The target was a BLUF domain-containing protein from Erythrobacteraceae.

Target sequence: MPISRLLYTSSARLEPGPQTIDKQLCRLAGEAALLNEEAGITGVLVYVEEQFIQVLEGESAVVEEVFERICCDFRHAQIKLIDLIPVRQRMFARWHMARLCEGADPESMLDDDLKNIRYLLGVNARAAVERMYETLISYEDIDS

Starting minibinder: MRRRLRREEIEEIIEALKELEDEELEELIEDFYEYFIENGYSIENLNNPDADEDAYEILKEARREAWRRLIRKRRQ

The two are predicted to dock like this:
């Protein structure tokens, strides 16, 4: 069954306030994770510098359907589709939606790593996705 | 009270969205969004499917048209 990887960026439209922003990110990511598990979608959501960067992996028609829901979600503005390619295997197979958010680990290099990912989007989409995976692996098991 | 004419008017506006250039469509979407925020709507209200404003439906359909264009360009 063909797998596609979709990469997009958007401006985040969230109500202001640091605690309010964190709650909204958790809710958005939690809603996505539930729907993505049912749809067989995997990936990672990055929030940095008031922008979203997201990878979605799954069956091509389903990925497009999920992306439509995102495009109709007013928390995303100025959506830019960076890449939509067939892939032979998933890179983010373990996560129905991993989350990497600016400010989540202030004692680490996380914020700097996320800013570098955002910068790479404008230069090399493949490198940006690989950096998202590397960053996620570095910080993923912290919940333990 | 809602008028039936709003439904017909909404449909005409939605049809007209398809004629906008990409930049015009994006500008329209941003203008509607800014209007709602300036008039006290929260993001939660705009994402609530029970929202009962005609402009909400127009904004949602404008974003769907923008989505269709993004996907169409990739298929080409």
């Amino acid at each position: 069954m063909p797998i596609s990887r979709l990469l997009y960026t958007s401006s985040a439209r969230l109500e202001p306030g640091p605690q309010t922003i964190d709650k909204q990110l958790c809710r958005l990511a939690g809603e996505a994770a539930l729907l993505n598990e049912e749809a067989g979608i995997t990936g990672v959501l990055v929030y940095v510098e008031e922008q979203f960067i997201q990878v979605l992996e799954g069956e091509s028609a389903v990925v497009e359907e999920v992306f439509e829901r995102i495009c109709c979600d007013f928390r995303h503005a100025q959506i830019k589709l960076i890449d939509l390619i067939p892939v032979r295997q998933r890179m983010f197979a373990r996560w129905h939606m991993a989350r990497l958010c600016e400010g989540a680990d202030p004692e680490s290099m996380l914020d700097d790593d996320l800013k570098n990912i955002r910068y790479l989007l404008g230069v090399n989409a493949r490198a940006a996705v690989e950096r998202m995976y590397e960053t996620l692996i570095s910080y993923e098991d912290i919940d333990s | 009270m809602r008028r039936r004419l709003r439904r017909e008017e909404i449909e005409e506006i939605i049809e007209a969205l398809k004629e906008l250039e990409d930049e015009e469509l994006e500008e329209l979407i941003e203008d509607f969004y800014e209007y709602f925020i300036e008039n006290g709507y929260s993001i939660e209200n705009l994402n609530n499917p029970d929202a009962d404003e005609d402009a909400y439906e127009i904004l949602k359909e404008a974003r769907r048209e923008a989505w269709r264009r993004l996907i169409r360009k990739r298929r080409q």

All structures and binding effects described here were computed by a model, and none was measured in an experiment.

The first variant combined E30L and Y56L. In the starting binder, E30 on helix 2 formed a salt bridge with target R13, and Y56 on helix 4 rested against target F74. The predicted effect was negative, so the starting design was kept. The variant could not be placed on the target with confidence. Leucine cannot pair with an arginine's charge, which makes the salt bridge a plausible loss, but Y56L may also have contributed.

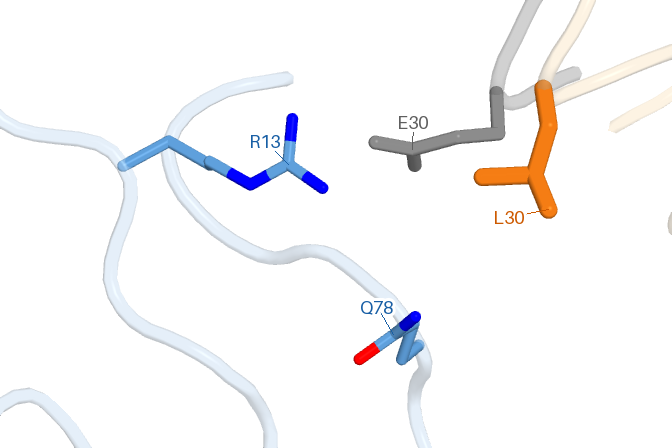
E30L near target R13 and Q78, with the old side chain in gray, the new one in orange and the target's residues in blue. The close-ups each come from a single predicted structure, whose polar contacts are dashed; only those that persist from model to model count as bonds in the text.

Next came I43V, L70F and R74F. Binder I43 lay against target R13, L14, E15 and R75, and binder L70 against target F67. Binder R74 touched target L81 and hydrogen-bonded to the backbone of L81 and I82. Relative to the starting design, the predicted effect was negative, and the mutations were dropped. No reliable binding mode emerged. A phenylalanine side chain cannot make arginine's hydrogen bonds, though the size changes at 43 and 70 could matter just as much.

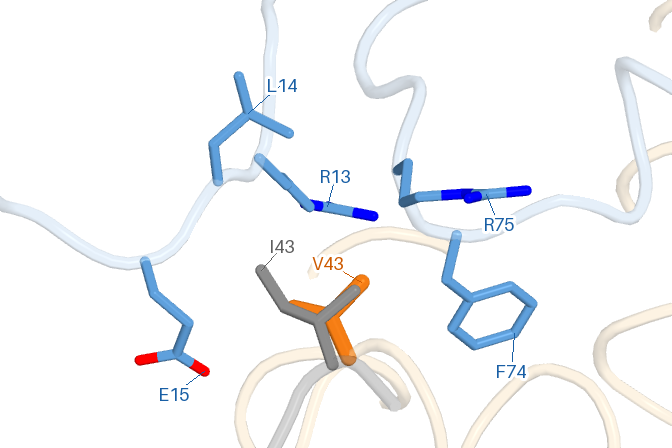
I43V beside target R13, L14, E15, F74 and R75.

W67F and L70M changed neighbouring turns of helix 4. Binder W67 had covered F67, E68 and C71 on a target helix, while binder L70 touched target F67. The predicted effect was positive, making this the best design so far. The binder's new F67 kept the tryptophan's partners, and M70 added target L81, although binder I71 lost contact with target F67. Flexible methionine may be better at reaching from the target's helix to its adjacent strand, but neither mutation was tested alone.

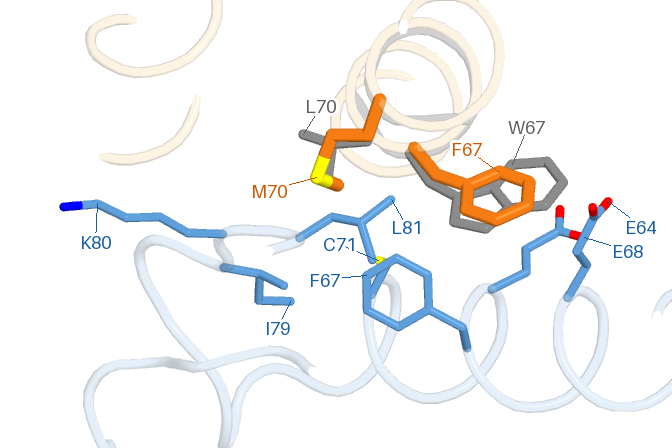
W67F and L70M among target residues including F67, E68, C71 and L81.

On that design, K60R was paired with R64F. Binder K60 only grazed target C72 and F74, whereas binder R64 made a salt bridge with target E68 and leaned on C72. This pair had a negative predicted effect and was discarded. F64 still touched target E68 and C72, and R60 just brushed C72. Some extra packing appeared elsewhere, but it probably could not make up for putting a nonpolar ring beside a carboxylate that had been paired with arginine.

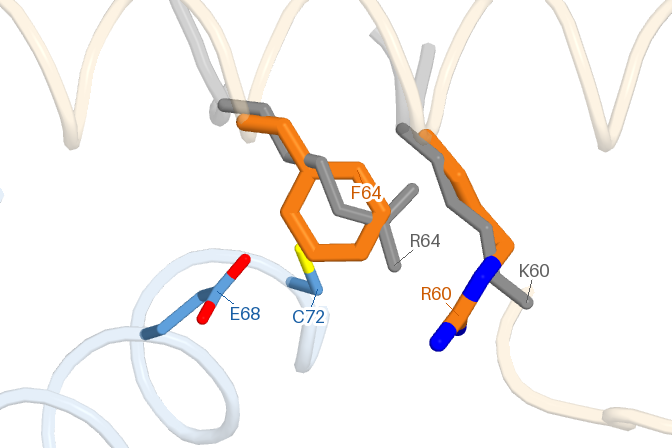
R64F and K60R opposite target E68 and C72.

Another variant carried E44D, N47H and I71L. Binder E44 had a salt bridge with target R27, and binder I71 touched target E64. Binder N47 sat against target F74, hydrogen-bonding to its backbone and to D73. The predicted effect came out negative, and none of the three was kept. With no dependable complex to inspect, the cause stayed open. Polar contacts are sensitive to distance and angle, so a shorter acid or a bulkier histidine might have disturbed them.

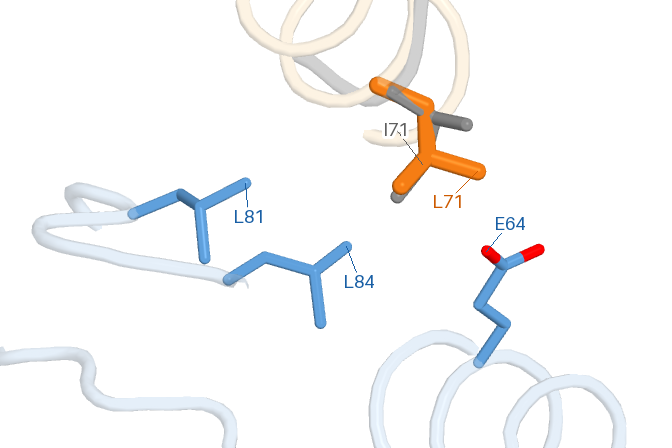
I71L with target E64, L81 and L84.

L59K and M70E were then made together. Binder L59 had contacted target F74, and binder M70 had spanned target F67 and L81. Here the predicted effect was negative, leaving the best design so far unchanged. The model found no convincing placement for the binder. Both mutations put a charge where the partners had been hydrophobic, and the cost of stripping water from such groups is a likely explanation.

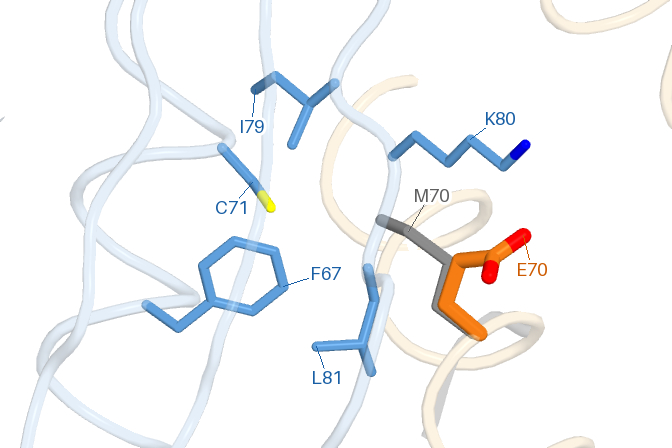
M70E near target F67, C71, I79, K80 and L81.

R74I was tried by itself. In the best design so far, this binder arginine touched target L81, hydrogen-bonded to the backbone of I82 and formed a salt bridge with D83. Replacing it had a positive predicted effect, and I74 was carried forward. The isoleucine lay against target L81, D83 and L84, while binder R63 picked up target C72. Apparently, a snug nonpolar fit against the strand's leucines was worth more than the polar contacts, which may have been competing with water.

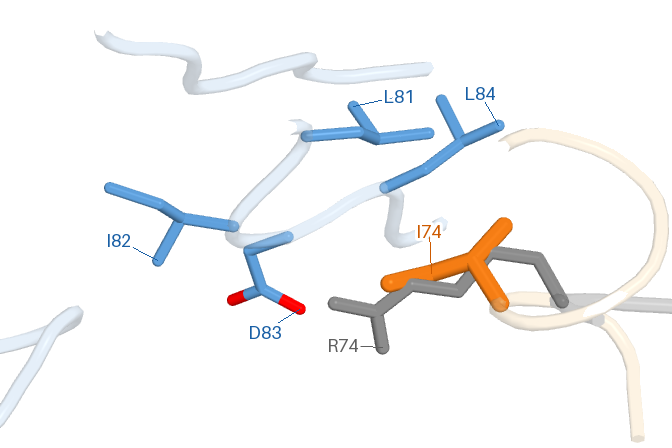
R74I alongside target L81, I82, D83 and L84.

R64T changed only the binder arginine that paired with target E68. Its predicted effect was negative, so R64 stayed. The threonine hardly reached target E68 or C72, and binder N47 no longer packed against target F74. Threonine is short, uncharged and less comfortable in a helix than arginine, so the lost salt bridge may have been compounded by a less stable helix.

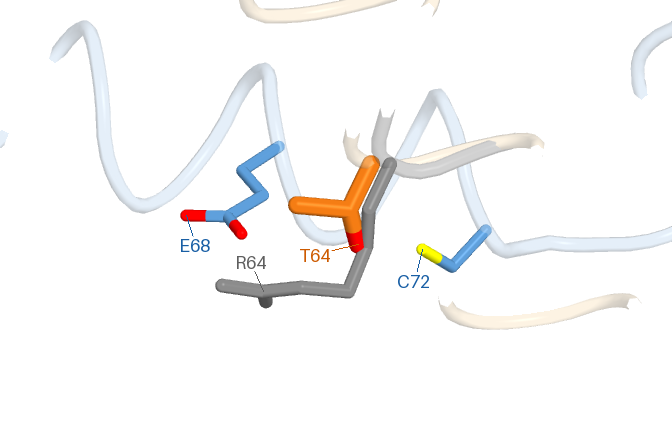
R64T across from target E68 and C72.

The next pair was F36L and L46M. Binder F36, on helix 2, had no consistent contact with the target, and L46, on helix 3, touched target F74. Together they gave a positive predicted effect, and both joined the best design so far. M46 still touched target F74, and L36 made no lasting contact. The salt bridge from binder E44 to target R27 disappeared, as did binder R63's contact with target C72. These contacts do not explain the gain.

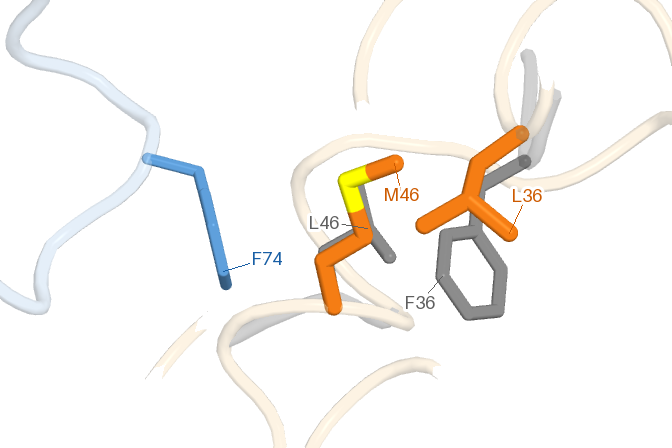
L46M and F36L shown with target F74.

R64Y was then tested alone, at a point when binder R64 both paired with target E68 and rested on C72. The predicted effect was strongly negative, and the mutation was rejected. Tyrosine touched target E68 but lost the salt bridge and the C72 contact. Phenylalanine, threonine and tyrosine differ in size and polarity, yet all lack a positive charge, which suggests that charge is what this binder position supplied.

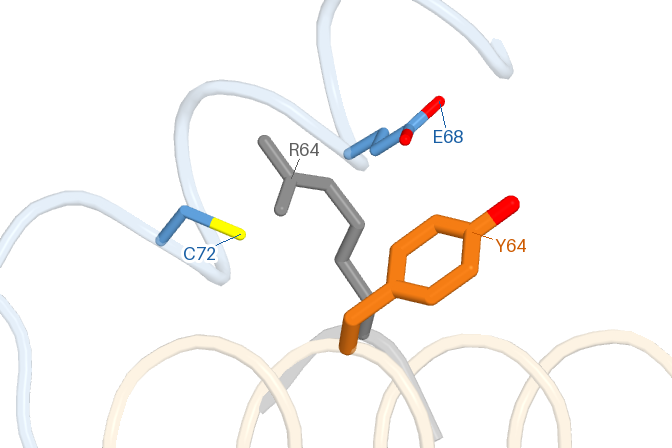
R64Y next to target E68 and C72.

K60V, F67R and M70Y all fell on helix 4. Binder K60 had touched target F74, binder F67 had covered target F67, E68 and C71, and binder M70 now reached target F67, I79, K80 and L81. A large negative predicted effect followed, and the set was dropped. The binder had no well-defined position on the target. A charge in the aromatic patch or a rigid ring in methionine's place could each have spoiled the fit, and K60V cannot be excluded.

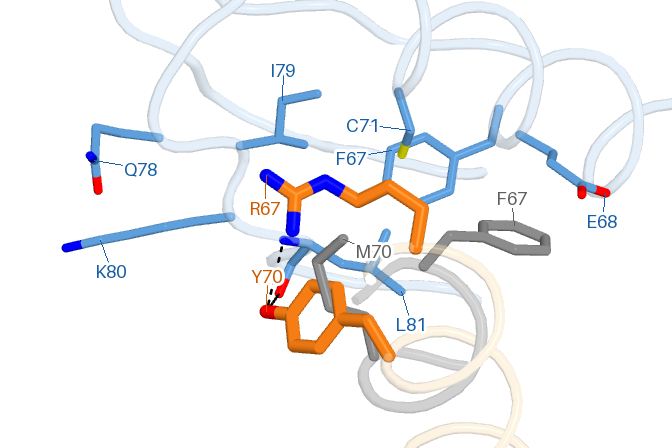
M70Y and F67R with target F67, E68, C71 and Q78 through L81.

I74L swapped the binder isoleucine lying on target L81, D83 and L84 for its isomer. The predicted effect was strongly negative, so I74 remained. Leucine kept target L81 and L84 but lost D83, and binder M70 lost target I79. Because the two side chains have the same size and similar hydrophobicity, shape is the likely reason: isoleucine branches closer to the backbone, which may suit this stretch of strand.

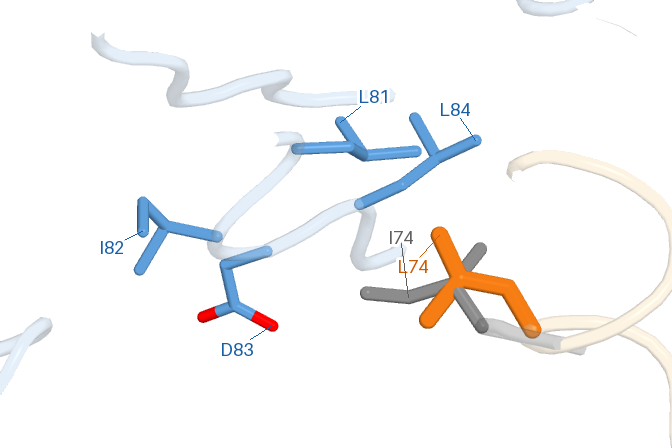
I74L against the target strand from L81 to L84.

E12R, Y33F and M70L came as a set. Binder E12 had no regular target partner, Y33 touched target R13, and M70 contacted target F67, I79, K80 and L81. Their combined predicted effect was negative, and the variant was set aside. R12 gained no steady contact and F33 kept target R13, but L70 held only target F67 and L81. Leucine's shorter reach is the most visible explanation, although the charge reversal at 12 was not tested separately.

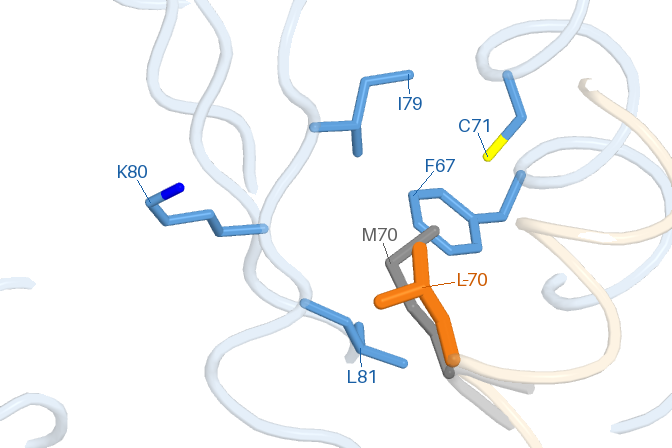
M70L amid target F67, C71, I79, K80 and L81.

L59R and I71N replaced binder residues that had packed against target F74 and E64, respectively. For this variant the predicted effect was negative by a wide margin, and neither mutation was retained. R59 still touched target F74, while N71 only skimmed target E64 and L84. Binder I43 and K60 both lost target F74, despite new contacts elsewhere. Polar replacements may have loosened the packing at both sites, and asparagine is also a poor helix former.

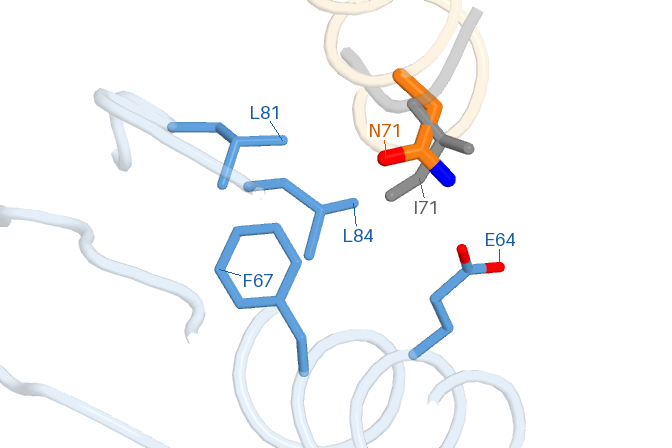
I71N near target E64, F67, L81 and L84.

Y33F was also tried with M1K and A55L. Binder Y33 lay against target R13, while M1 and A55 had no persistent target contacts. The predicted effect was positive, and all three entered the best design so far. F33 touched target F74 as well as R13, whereas K1 and L55 stayed out of steady contact. Removing the hydroxyl may have let the ring settle against target F74. Still, Y33F had also appeared in a rejected variant, without that contact, so it cannot take the credit alone.

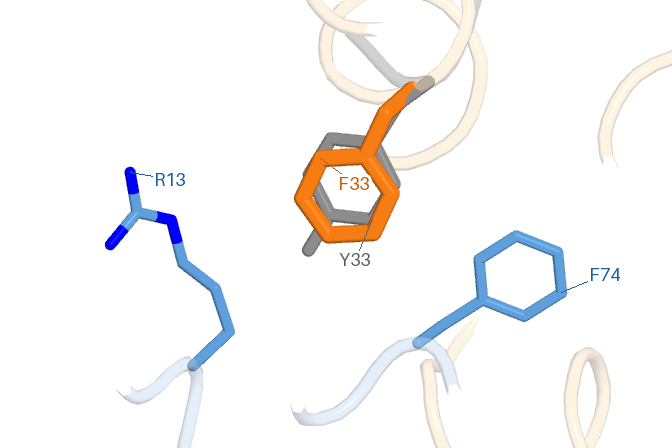
Y33F with target R13 and F74.

F67V altered the binder ring that by now contacted target E64, F67, E68 and C71. This single mutation had a strongly negative predicted effect and was not kept. Valine lost target E64 while retaining the others. Among further changes, binder R64 lost its salt bridge with target E68, and binder R63 lost its hydrogen bond to the target D73 backbone and came near the like-charged target R13. The ring's bulk probably helped hold helix 4 where its polar neighbours could reach their partners.

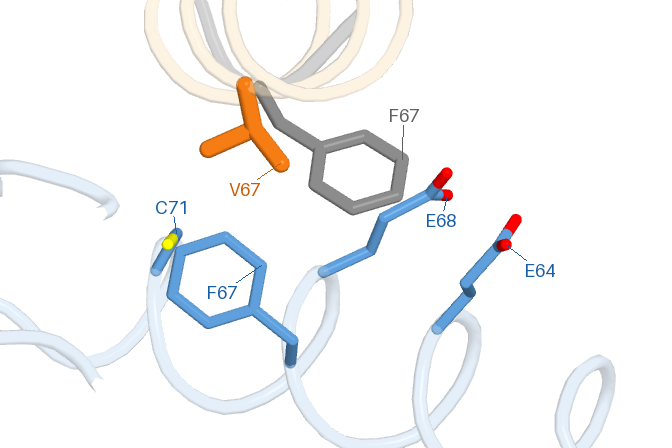
Binder F67V facing target E64, F67, E68 and C71.

K60R, R63F and I71A were introduced together. Binder K60 touched target F74, and binder I71 touched target E64. Binder R63 hydrogen-bonded to the backbone of target C71, D73 and H76 while resting against C71 and F74. The predicted effect was heavily negative, so the best design so far stood. No trustworthy arrangement of the complex was found. Arginine can donate to several backbone carbonyls at the end of a helix and phenylalanine cannot, making R63F the leading suspect among the three.

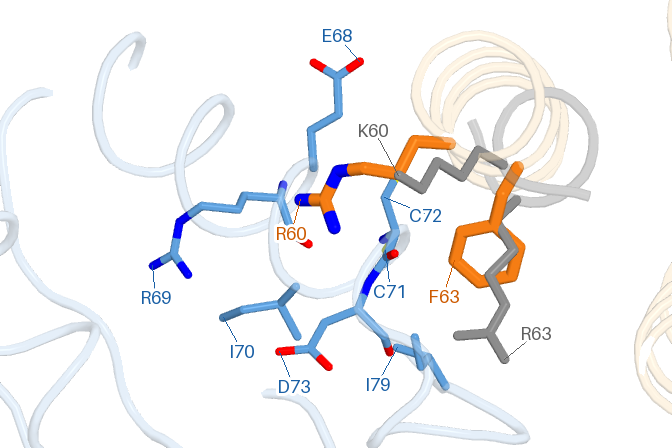
R63F and K60R, with the variant laid onto the earlier design's pose, near target E68 through D73 and I79.

I43E was combined with L59F. Binder I43 had sat against target R13, F74 and R75, and binder L59 against target F74. The result was a strongly negative predicted effect, and both were discarded. E43 formed salt bridges with target R27 and R75 but left R13 and F74. Binder F59 kept target F74, and binder L36 and I37 gained it, but N47 lost its packing there and its hydrogen bonds to target D73 and F74. The new charge pairs may have come at the price of helix 3's fit on this loop.

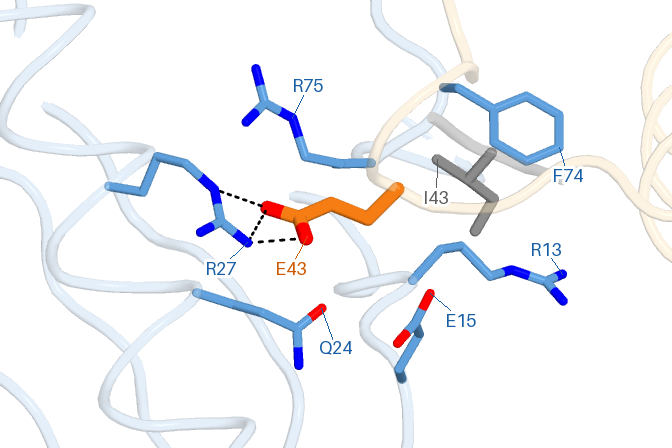
I43E among target residues including R13, R27, F74 and R75.

D31G, Y56V and A62L made up another variant. Binder Y56 had only a glancing contact with target F74, and D31 and A62 had no stable target partners. The predicted effect was about neutral, so the mutations were not adopted. V56 packed against target F74, while G31 and L62 made no consistent contact. Either the added packing mattered little, or it was offset by placing glycine and valine in helices.

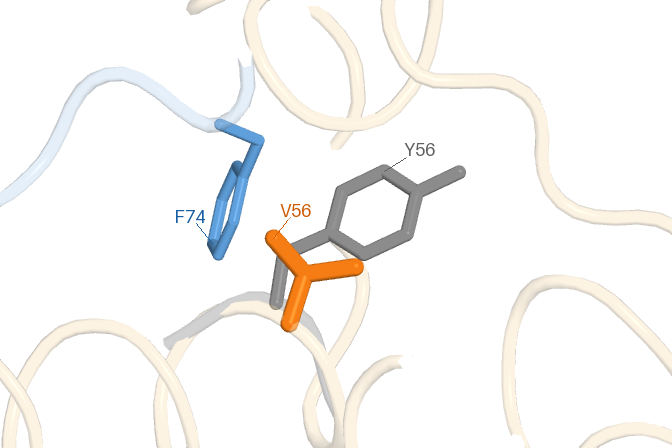
Y56V beside target F74.

The best design overall carried M1K, Y33F, F36L, L46M, A55L, W67F, L70M and R74I. Compared with the start, their predicted effect was strongly positive, and the interface was modelled with confidence.

Final minibinder: KRRRLRREEIEEIIEALKELEDEELEELIEDFFEYLIENGYSIENMNNPDADEDLYEILKEARREAFRRMIRKIRQ

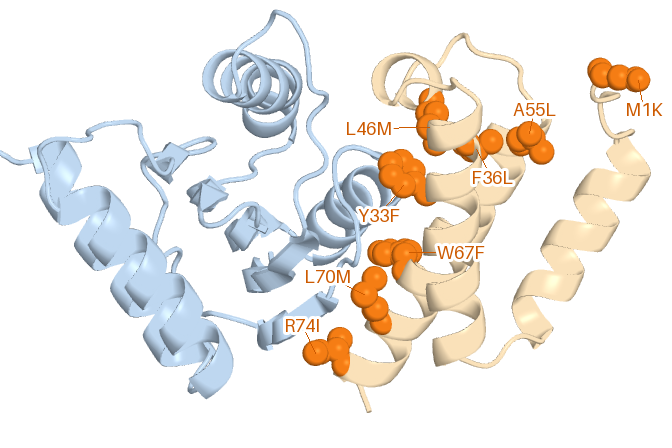
The whole final complex, with the target in pale blue, the binder in pale orange and the side chains that differ from the start as orange spheres.

For this target, the predictions favored surrounding the loop residue F74 with mostly nonpolar side chains. Binder F33, I43, M46 and L59 supplied these, helped by packing from N47, K60 and R63. Along helix 4, they favored an aromatic ring at binder 67 against target F67 and C71, a long, flexible methionine at 70 reaching target I79 through L81, and isoleucine at 71 and 74. Single mutations gave the clearest evidence, preferring phenylalanine to valine at 67 and isoleucine to arginine or leucine at 74.

The favored polar contacts were binder R63 to the backbone of target C71, D73 and H76, binder N47 to target D73 and the F74 backbone, and binder R64 to target E68. Of these binder positions, only 64 was tested alone. Salt bridges from binder E30 to target R13 and from the never-mutated binder R75 to target E64 completed the interface.

The predictions argued against removing the charge at binder 64, shrinking 67 to valine or moving the branch point at 74. On the weaker evidence of combined mutations, they also disfavored replacing binder N47 or R63, and putting charged or polar side chains at binder 43, 59, 67, 70 or 71, even where a new salt bridge could form.